Q: The target is the ribonuclease VapC from an unclassified Methanothrix: MIVIDTSVLIDALHRKEAALRKIRELEMKGETLCTTQINVLELYKGAYSPSKSEAALEKVKKLLKAFVVLTIDEDACDIFGELSPELRRRGEAIGDFDELIASIALANEAAILSGDSHFRRVPGLKAVLL

The starting antibody Fv, numbered sequentially along each chain, is: VH: QVQLQESGPGLVAPSQSLSITCTVSGFALRDYAMNWVRQPPGKGLEWLGMIWPRGRTSYNSALKSRLSISKDNSKSQVFLKMNSLHTDDTARYYCARYSFLGMEYWGQGTTLTVSS VL: DIVLTQSPASLSASVGETVTITCRASGNIDGWLAWYQQKQGKSPQLLVYSGKFLTDGVPSRFSGSGSGTQYSLKINSLQPEDFGSYYCQHNDYDHDTFGGGTKLEIK

This is the structural model for those sequences.
Amino acid sequence: MIVIDTSVLIDALHRKEAALRKIRELEMKGETLCTTQINVLELYKGAYSPSKSEAALEKVKKLLKAFVVLTIDEDACDIFGELSPELRRRGEAIGDFDELIASIALANEAAILSGDSHFRRVPGLKAVLL
Amino acid sequence: QVQLQESGPGLVAPSQSLSITCTVSGFALRDYAMNWVRQPPGKGLEWLGMIWPRGRTSYNSALKSRLSISKDNSKSQVFLKMNSLHTDDTARYYCARYSFLGMEYWGQGTTLTVSS
Amino acid sequence: DIVLTQSPASLSASVGETVTITCRASGNIDGWLAWYQQKQGKSPQLLVYSGKFLTDGVPSRFSGSGSGTQYSLKINSLQPEDFGSYYCQHNDYDHDTFGGGTKLEIK
Repeated sequence: MIVIDTSVLIDALHRKEAALRKIRELEMKGETLCTTQINVLELYKGAYSPSKSEAALEKVKKLLKAFVVLTIDEDACDIFGELSPELRRRGEAIGDFDELIASIALANEAAILSGDSHFRRVPGLKAVLL
Repeated sequence: QVQLQESGPGLVAPSQSLSITCTVSGFALRDYAMNWVRQPPGKGLEWLGMIWPRGRTSYNSALKSRLSISKDNSKSQVFLKMNSLHTDDTARYYCARYSFLGMEYWGQGTTLTVSS
Repeated sequence: DIVLTQSPASLSASVGETVTITCRASGNIDGWLAWYQQKQGKSPQLLVYSGKFLTDGVPSRFSGSGSGTQYSLKINSLQPEDFGSYYCQHNDYDHDTFGGGTKLEIK
């Protein structure tokens, strides 16, 4: 399982070659393509910025059909509760949304595909950089 | 070494049921979604449906009431079942490995003839 | 459901010619279109994904283009191995549809 981060999903929506080739490569190797509810929220926020775009929202909804959307469950809550203060204590905080995304990925034993190297700060998370 | 091979009955009477098997090798069936596509003689390709790695299915809307796709991961086999056959169901039937952006691996197909 | 209309249905051309095959969608598909080549008696092969990107090993004389509802496959300087049938395909991730096909024959 691999969680596709928001920036990579945005690049896929815009049909950027690097993002599409990487997603295809991972799928061809047998990875289940996933994302999280947090990434979905970020995509919806983007579809309303600077104002609501029905066309952008429809594109987001169609793209998400190709992905397993992972939810915030009890395991993700427990992981986040431990991870977030630990990263802050080390001066390695990556932000609440990214820490939630990482916690959901860890709860599902999934890797993450992101353009953000900050995910490498998360213990036990396999991060693939775009 | 990705290989897909379809096998089926070849000839079936109208109103009967069809079962076609796709046997795969060179990859673990549990990790990939699989498609079924048919091609009537001298005509184009028609998508029939698919099965996801965890067993969710999707079907061509026009054929959904007659189709069932299932699989056995341990035998590396995907099954297409179709009820209430018509002569219009005469075609070559392919399985293909799903990819997010298109189907790169196809079987060679098996011919089904529906005739009285 | 999206309907894909290919044109022409058949086309005759000589080696060295340039040809264009078109695919029109009944609604906006936002570049989510693939092109396949099928040689007689063979299974289809994926040539182009996302409207414009060549799969590995496809010669650069092939190019895909288009947006919205109108898409094209162009083949520059036809070679003997390029003759066969061509299909466009749209995938909205849980449903596929194919165009009616274009048969490309040697003149």

Every effect described here comes from computed structures and their predicted interfaces, not from measurement.

In the first round, what does VH L101R do?

A: It underperforms the start in silico by a wide margin. In CDR-H3, the leucine rests against target L20 and R24, while the arginine variant has no reliable pose. A positive charge probably suits neither the hydrophobic L20 nor the positive R24.

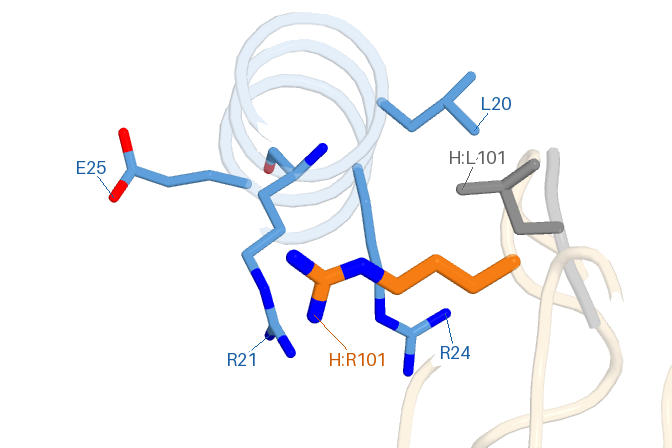
VH L101R laid onto the earlier pose near target L20, R21, R24 and E25, with the old side chain gray, the new one orange and target residues blue. Throughout, dashed lines are the polar contacts of just the one model drawn; the text counts only contacts that most of the models share.

Q: What about VL K52N?

A: It comes out far behind in the prediction. This CDR-L2 lysine lies near target R15, so removing a like charge might seem helpful. Yet the variant cannot be placed with confidence, and the contacts don't explain why.

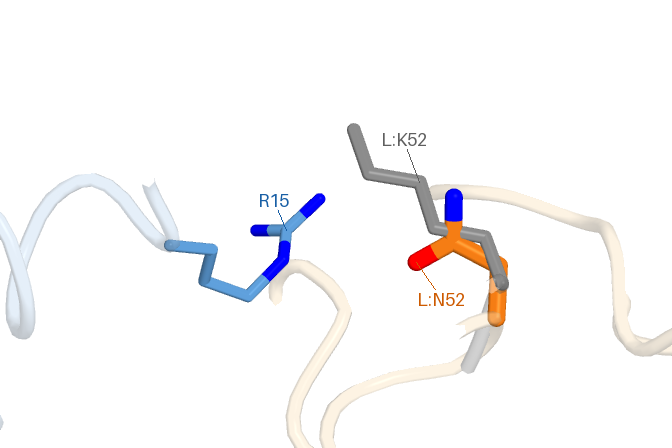
VL K52N beside target R15.

Q: How does VH F100Y fare?

A: It underperforms heavily in silico. This CDR-H3 phenylalanine nestles among target L20, I23, L33, L63, A66 and F67, with a backbone hydrogen bond to target E27. Tyrosine yields no dependable pose, perhaps because its hydroxyl is costly to bury in such a greasy pocket.

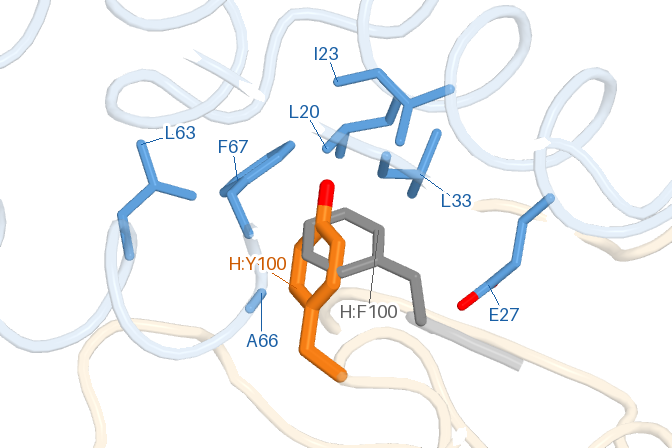
VH F100Y among target L20, I23, E27, L33, L63, A66 and F67.

Q: And VL G31N, in CDR-L1?

A: The prediction puts it behind. Both residues only graze target R15, but VL S50 loses its backbone hydrogen bond to that arginine, VL K52 no longer lies near it, and VL Y49 leaves target R24. Replacing the flexible glycine may shift how VL sits.

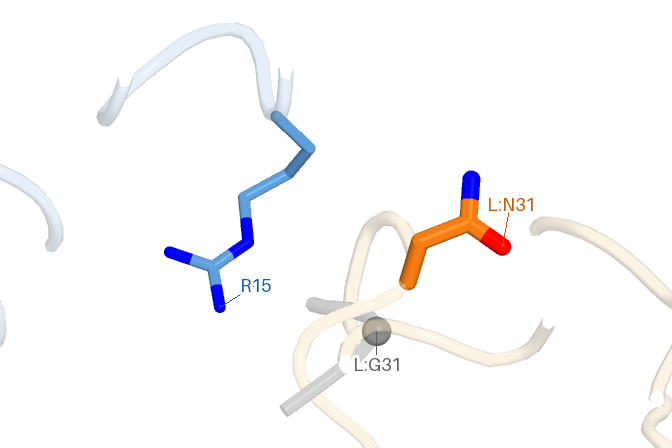
VL G31N next to target R15.

Q: What happens with VL D30A+D56Q?

A: The pair comes out a long way behind in the prediction. VL D30 forms a salt bridge with target K59 and a backbone hydrogen bond to target R15, while VL D56 bridges to target R21. With both acids gone, no trustworthy pose emerges. Lost charge pairing is a plausible cause, though neither replacement can be blamed individually.

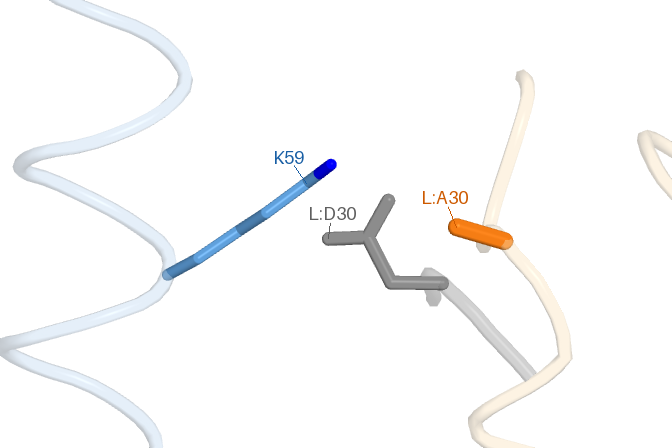
VL D30A, one of the paired replacements, near target K59.

Q: What does VH S99Y do?

A: In silico, it badly underperforms the running best, still the starting design. The CDR-H3 serine just brushes target E27 and M28, and the tyrosine variant finds no convincing pose. There may be too little room for a ring.

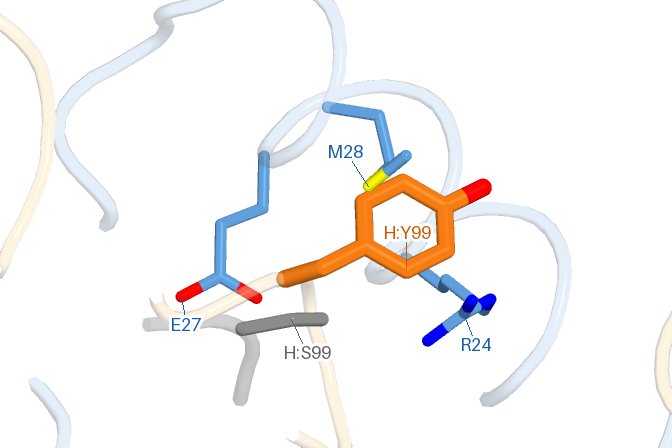
VH S99Y laid onto the earlier pose by target R24, E27 and M28.

Q: How about VH E104R?

A: It comes out behind in the prediction. The CDR-H3 glutamate forms a salt bridge with target R24 and leans on target M28; arginine keeps only the latter contact. VH Y105 also loses target M28. VH Y98 and VL N91 gain hydrogen bonds to target K65, but these apparently don't compensate.

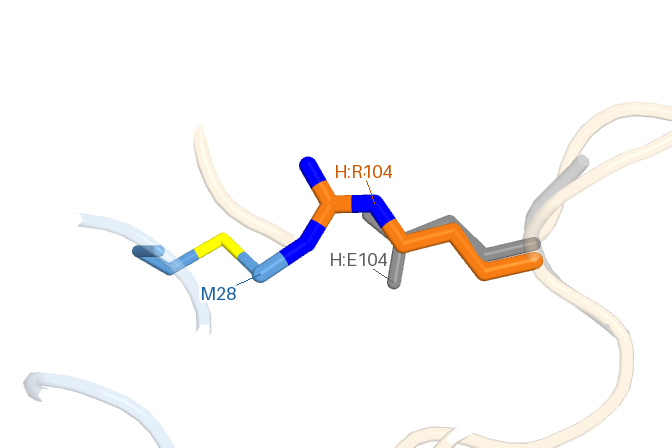
VH E104R near target M28, with the old binder laid onto the new pose.

Q: What is the result of VH Y98H + VL F53H?

A: Together they underperform severely in silico. VH Y98 hardly reaches target E27, whereas VL F53 lies against target E17 and L20. The variant has no reliable pose. Histidine may cover that leucine less well than phenylalanine, but the two effects can't be separated.

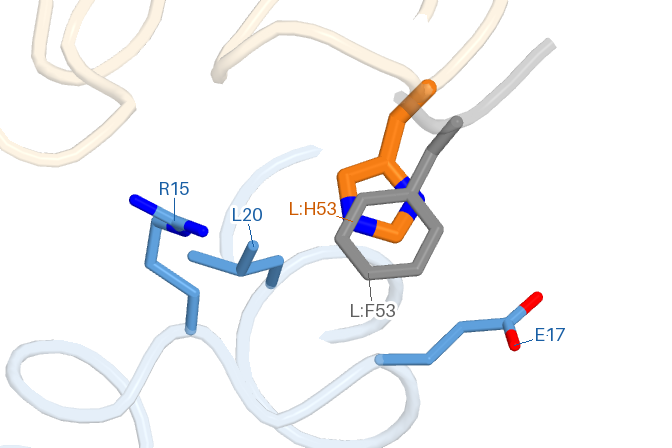
VL F53H, one of the paired replacements, near target R15, E17 and L20.

Q: And VH D31L + VL K52D?

A: This pair lands far behind in the prediction. VH D31 only skims target G30, and an acid at VL 52 could in principle pair with target R15, yet no credible pose results. Both variants lacking VL K52 fare poorly, though here the VH replacement may contribute.

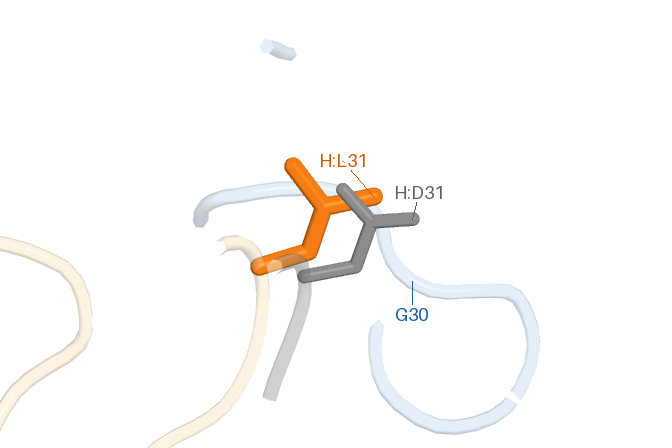
VH D31L, one of the paired replacements, laid onto the earlier pose near target G30.

Q: What does VH F100W change?

A: It comes out about level in the prediction, so phenylalanine stays. Tryptophan keeps the contacts with target L20, I23, L63, A66 and F67, but loses target L33 and the backbone bond to target E27. The pocket seems to accept a larger, mostly nonpolar ring without rewarding it.

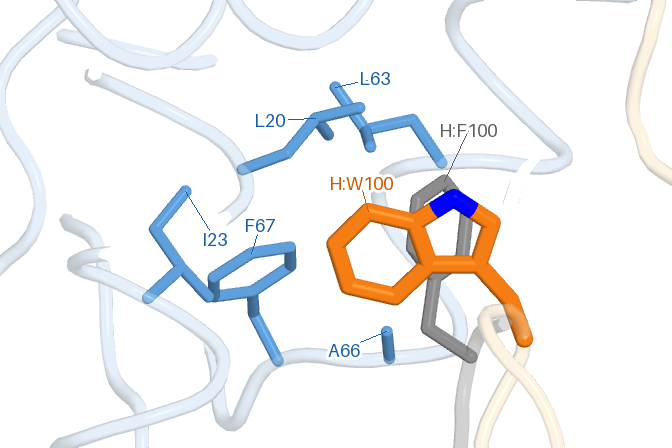
VH F100W among target L20, I23, L63, A66 and F67, with the old binder laid onto the new pose.

Q: And VH F100R?

A: It underperforms by a large margin in silico. The ring's hydrophobic contacts give way to an uncertain pose. Taken with tyrosine and tryptophan, this suggests that the pocket tolerates bulk better than a polar or charged tip.

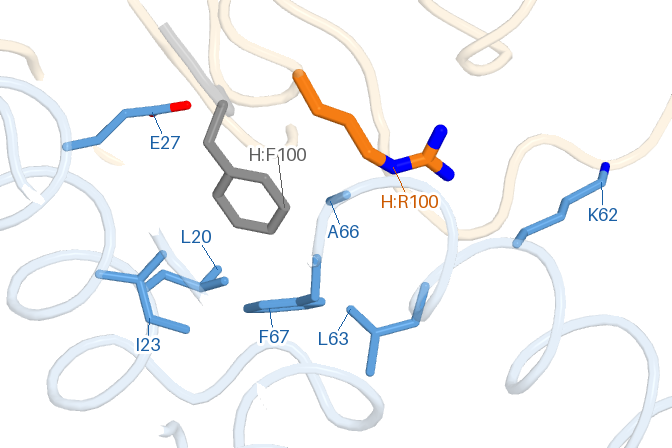
VH F100R among target L20, I23, E27, K62, L63, A66 and F67.

Q: How does VH S99D do?

A: The prediction places it behind the running best. Where serine makes only glancing contact, aspartate presses against target E27, bringing negative charges together. VL D94 gains a salt bridge with target K65 and VL K52 moves away from target R15, but repulsion probably dominates. Like tyrosine, aspartate suggests that a small, neutral residue fits best here.

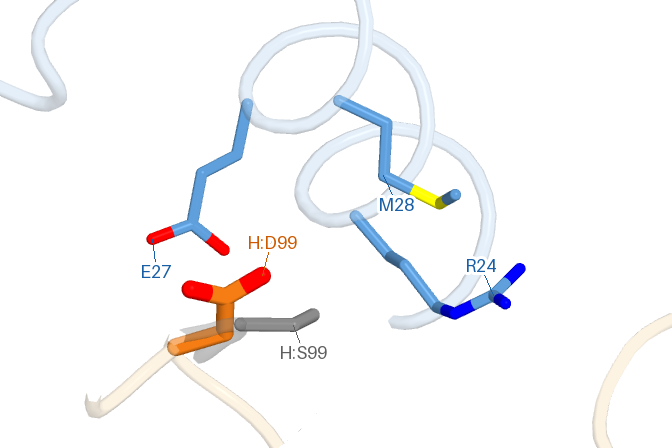
VH S99D by target R24, E27 and M28.

Q: What about VH P53R, in CDR-H2?

A: It outperforms the start in silico and becomes the running best. Proline has no lasting target contact, whereas arginine hydrogen bonds to the backbone of target K65 and F67 and lies against target V68. Its long side chain plausibly reaches carbonyls left free at a helix end. VH R97 also gains a bond to the backbone of target E27, while VH F100 loses its bond to that residue and its contact with target L33.

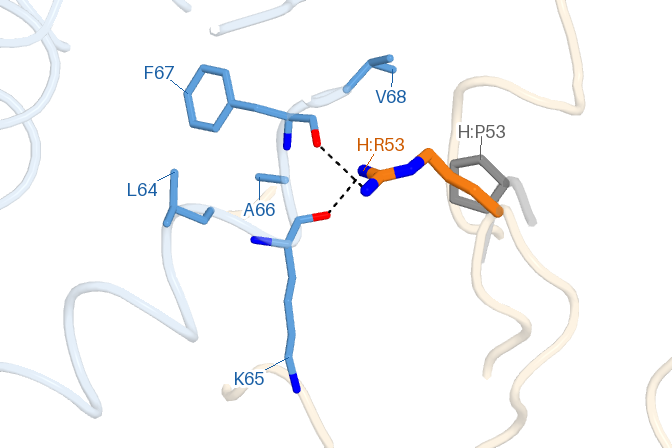
VH P53R near target L64, K65, A66, F67 and V68, with the old binder laid onto the new pose.

Q: With that kept, what does VH A33V do?

A: It comes out far ahead in the prediction and is carried forward. The CDR-H1 alanine makes no consistent contact, but valine meets target K65, as VH M50 now does too. VH R53 settles against target F67, and VH R97 trades its backbone bond to target E27 for a salt bridge. Hydrogen bonds from VH D31 to target T32 and from VH S99 to target E27 disappear. Valine probably fills a gap along the lysine's nonpolar stem.

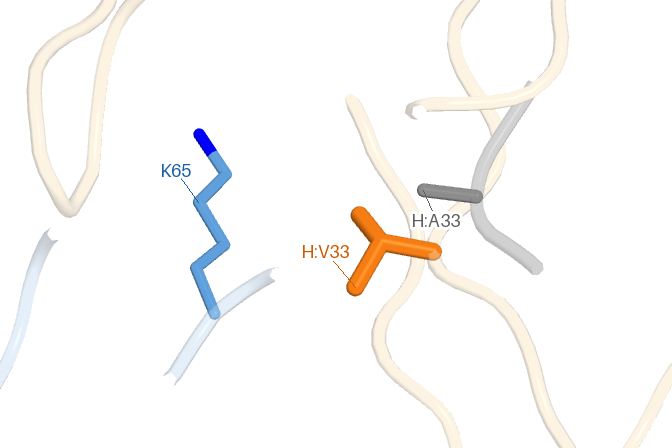
VH A33V beside target K65.

Q: On top of those, how does VH D31N + VL N91D fare?

A: The pair outperforms the running best in silico and is kept. VH N31 touches target T32 and V68, just as the aspartate does. In CDR-L3, VL N91 scarcely meets target K62, whereas VL D91 lies against target K65 and forms a salt bridge with it. VL Y93 gains contact with target K62, and VL D92 loses a backbone bond to target K65. The new charge pair is an appealing explanation, but neither replacement is tested alone.

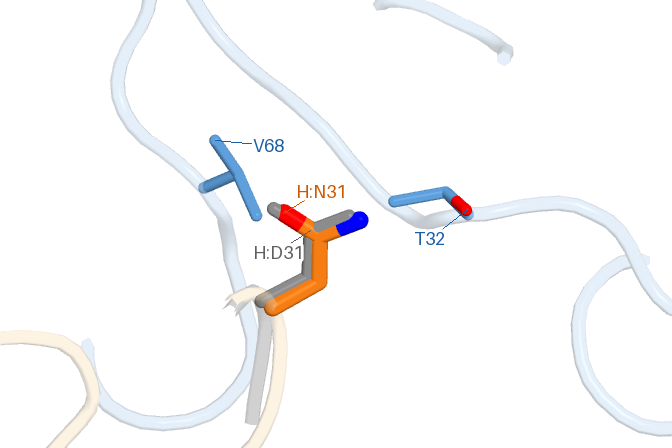
VH D31N, one of the paired replacements, near target T32 and V68.

Q: Which design is best overall?

A: The one carrying VH D31N+A33V+P53R and VL N91D, which comes out far ahead of the start and has a confidently predicted interface: VH: QVQLQESGPGLVAPSQSLSITCTVSGFALRNYVMNWVRQPPGKGLEWLGMIWRRGRTSYNSALKSRLSISKDNSKSQVFLKMNSLHTDDTARYYCARYSFLGMEYWGQGTTLTVSS VL: DIVLTQSPASLSASVGETVTITCRASGNIDGWLAWYQQKQGKSPQLLVYSGKFLTDGVPSRFSGSGSGTQYSLKINSLQPEDFGSYYCQHDDYDHDTFGGGTKLEIK

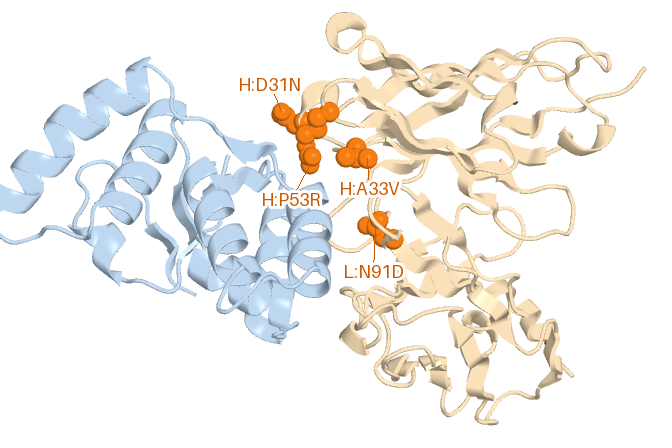
The final complex, with the target pale blue, the binder pale orange and side chains that differ from the start shown as orange spheres.

Q: What does this target want from a binder?

A: The predictions favor a largely nonpolar aromatic at VH 100, in the pocket formed by target L20, I23, L63, A66 and F67, with VH L101 and VL F53 covering target L20. They also favor enclosing target K65: VH V33, M50, W52 and Y98 lie against it, and VL D91 and D96 meet its charge. Arginine at VH 53 supplies hydrogen bonds to the nearby target backbone.

Complementary charges surround these sites, pairing VH E104 with target R24, VH R97 with target E27, VL D30 with target K59, and VL D92 with target K62.

The predictions disfavor tyrosine or arginine at VH 100, arginine at VH 101 or 104, bulk or negative charge at VH 99, and removing the VL 30 and 56 acids together. They also favor keeping VL G31 and K52, although those residues' own contacts don't show why.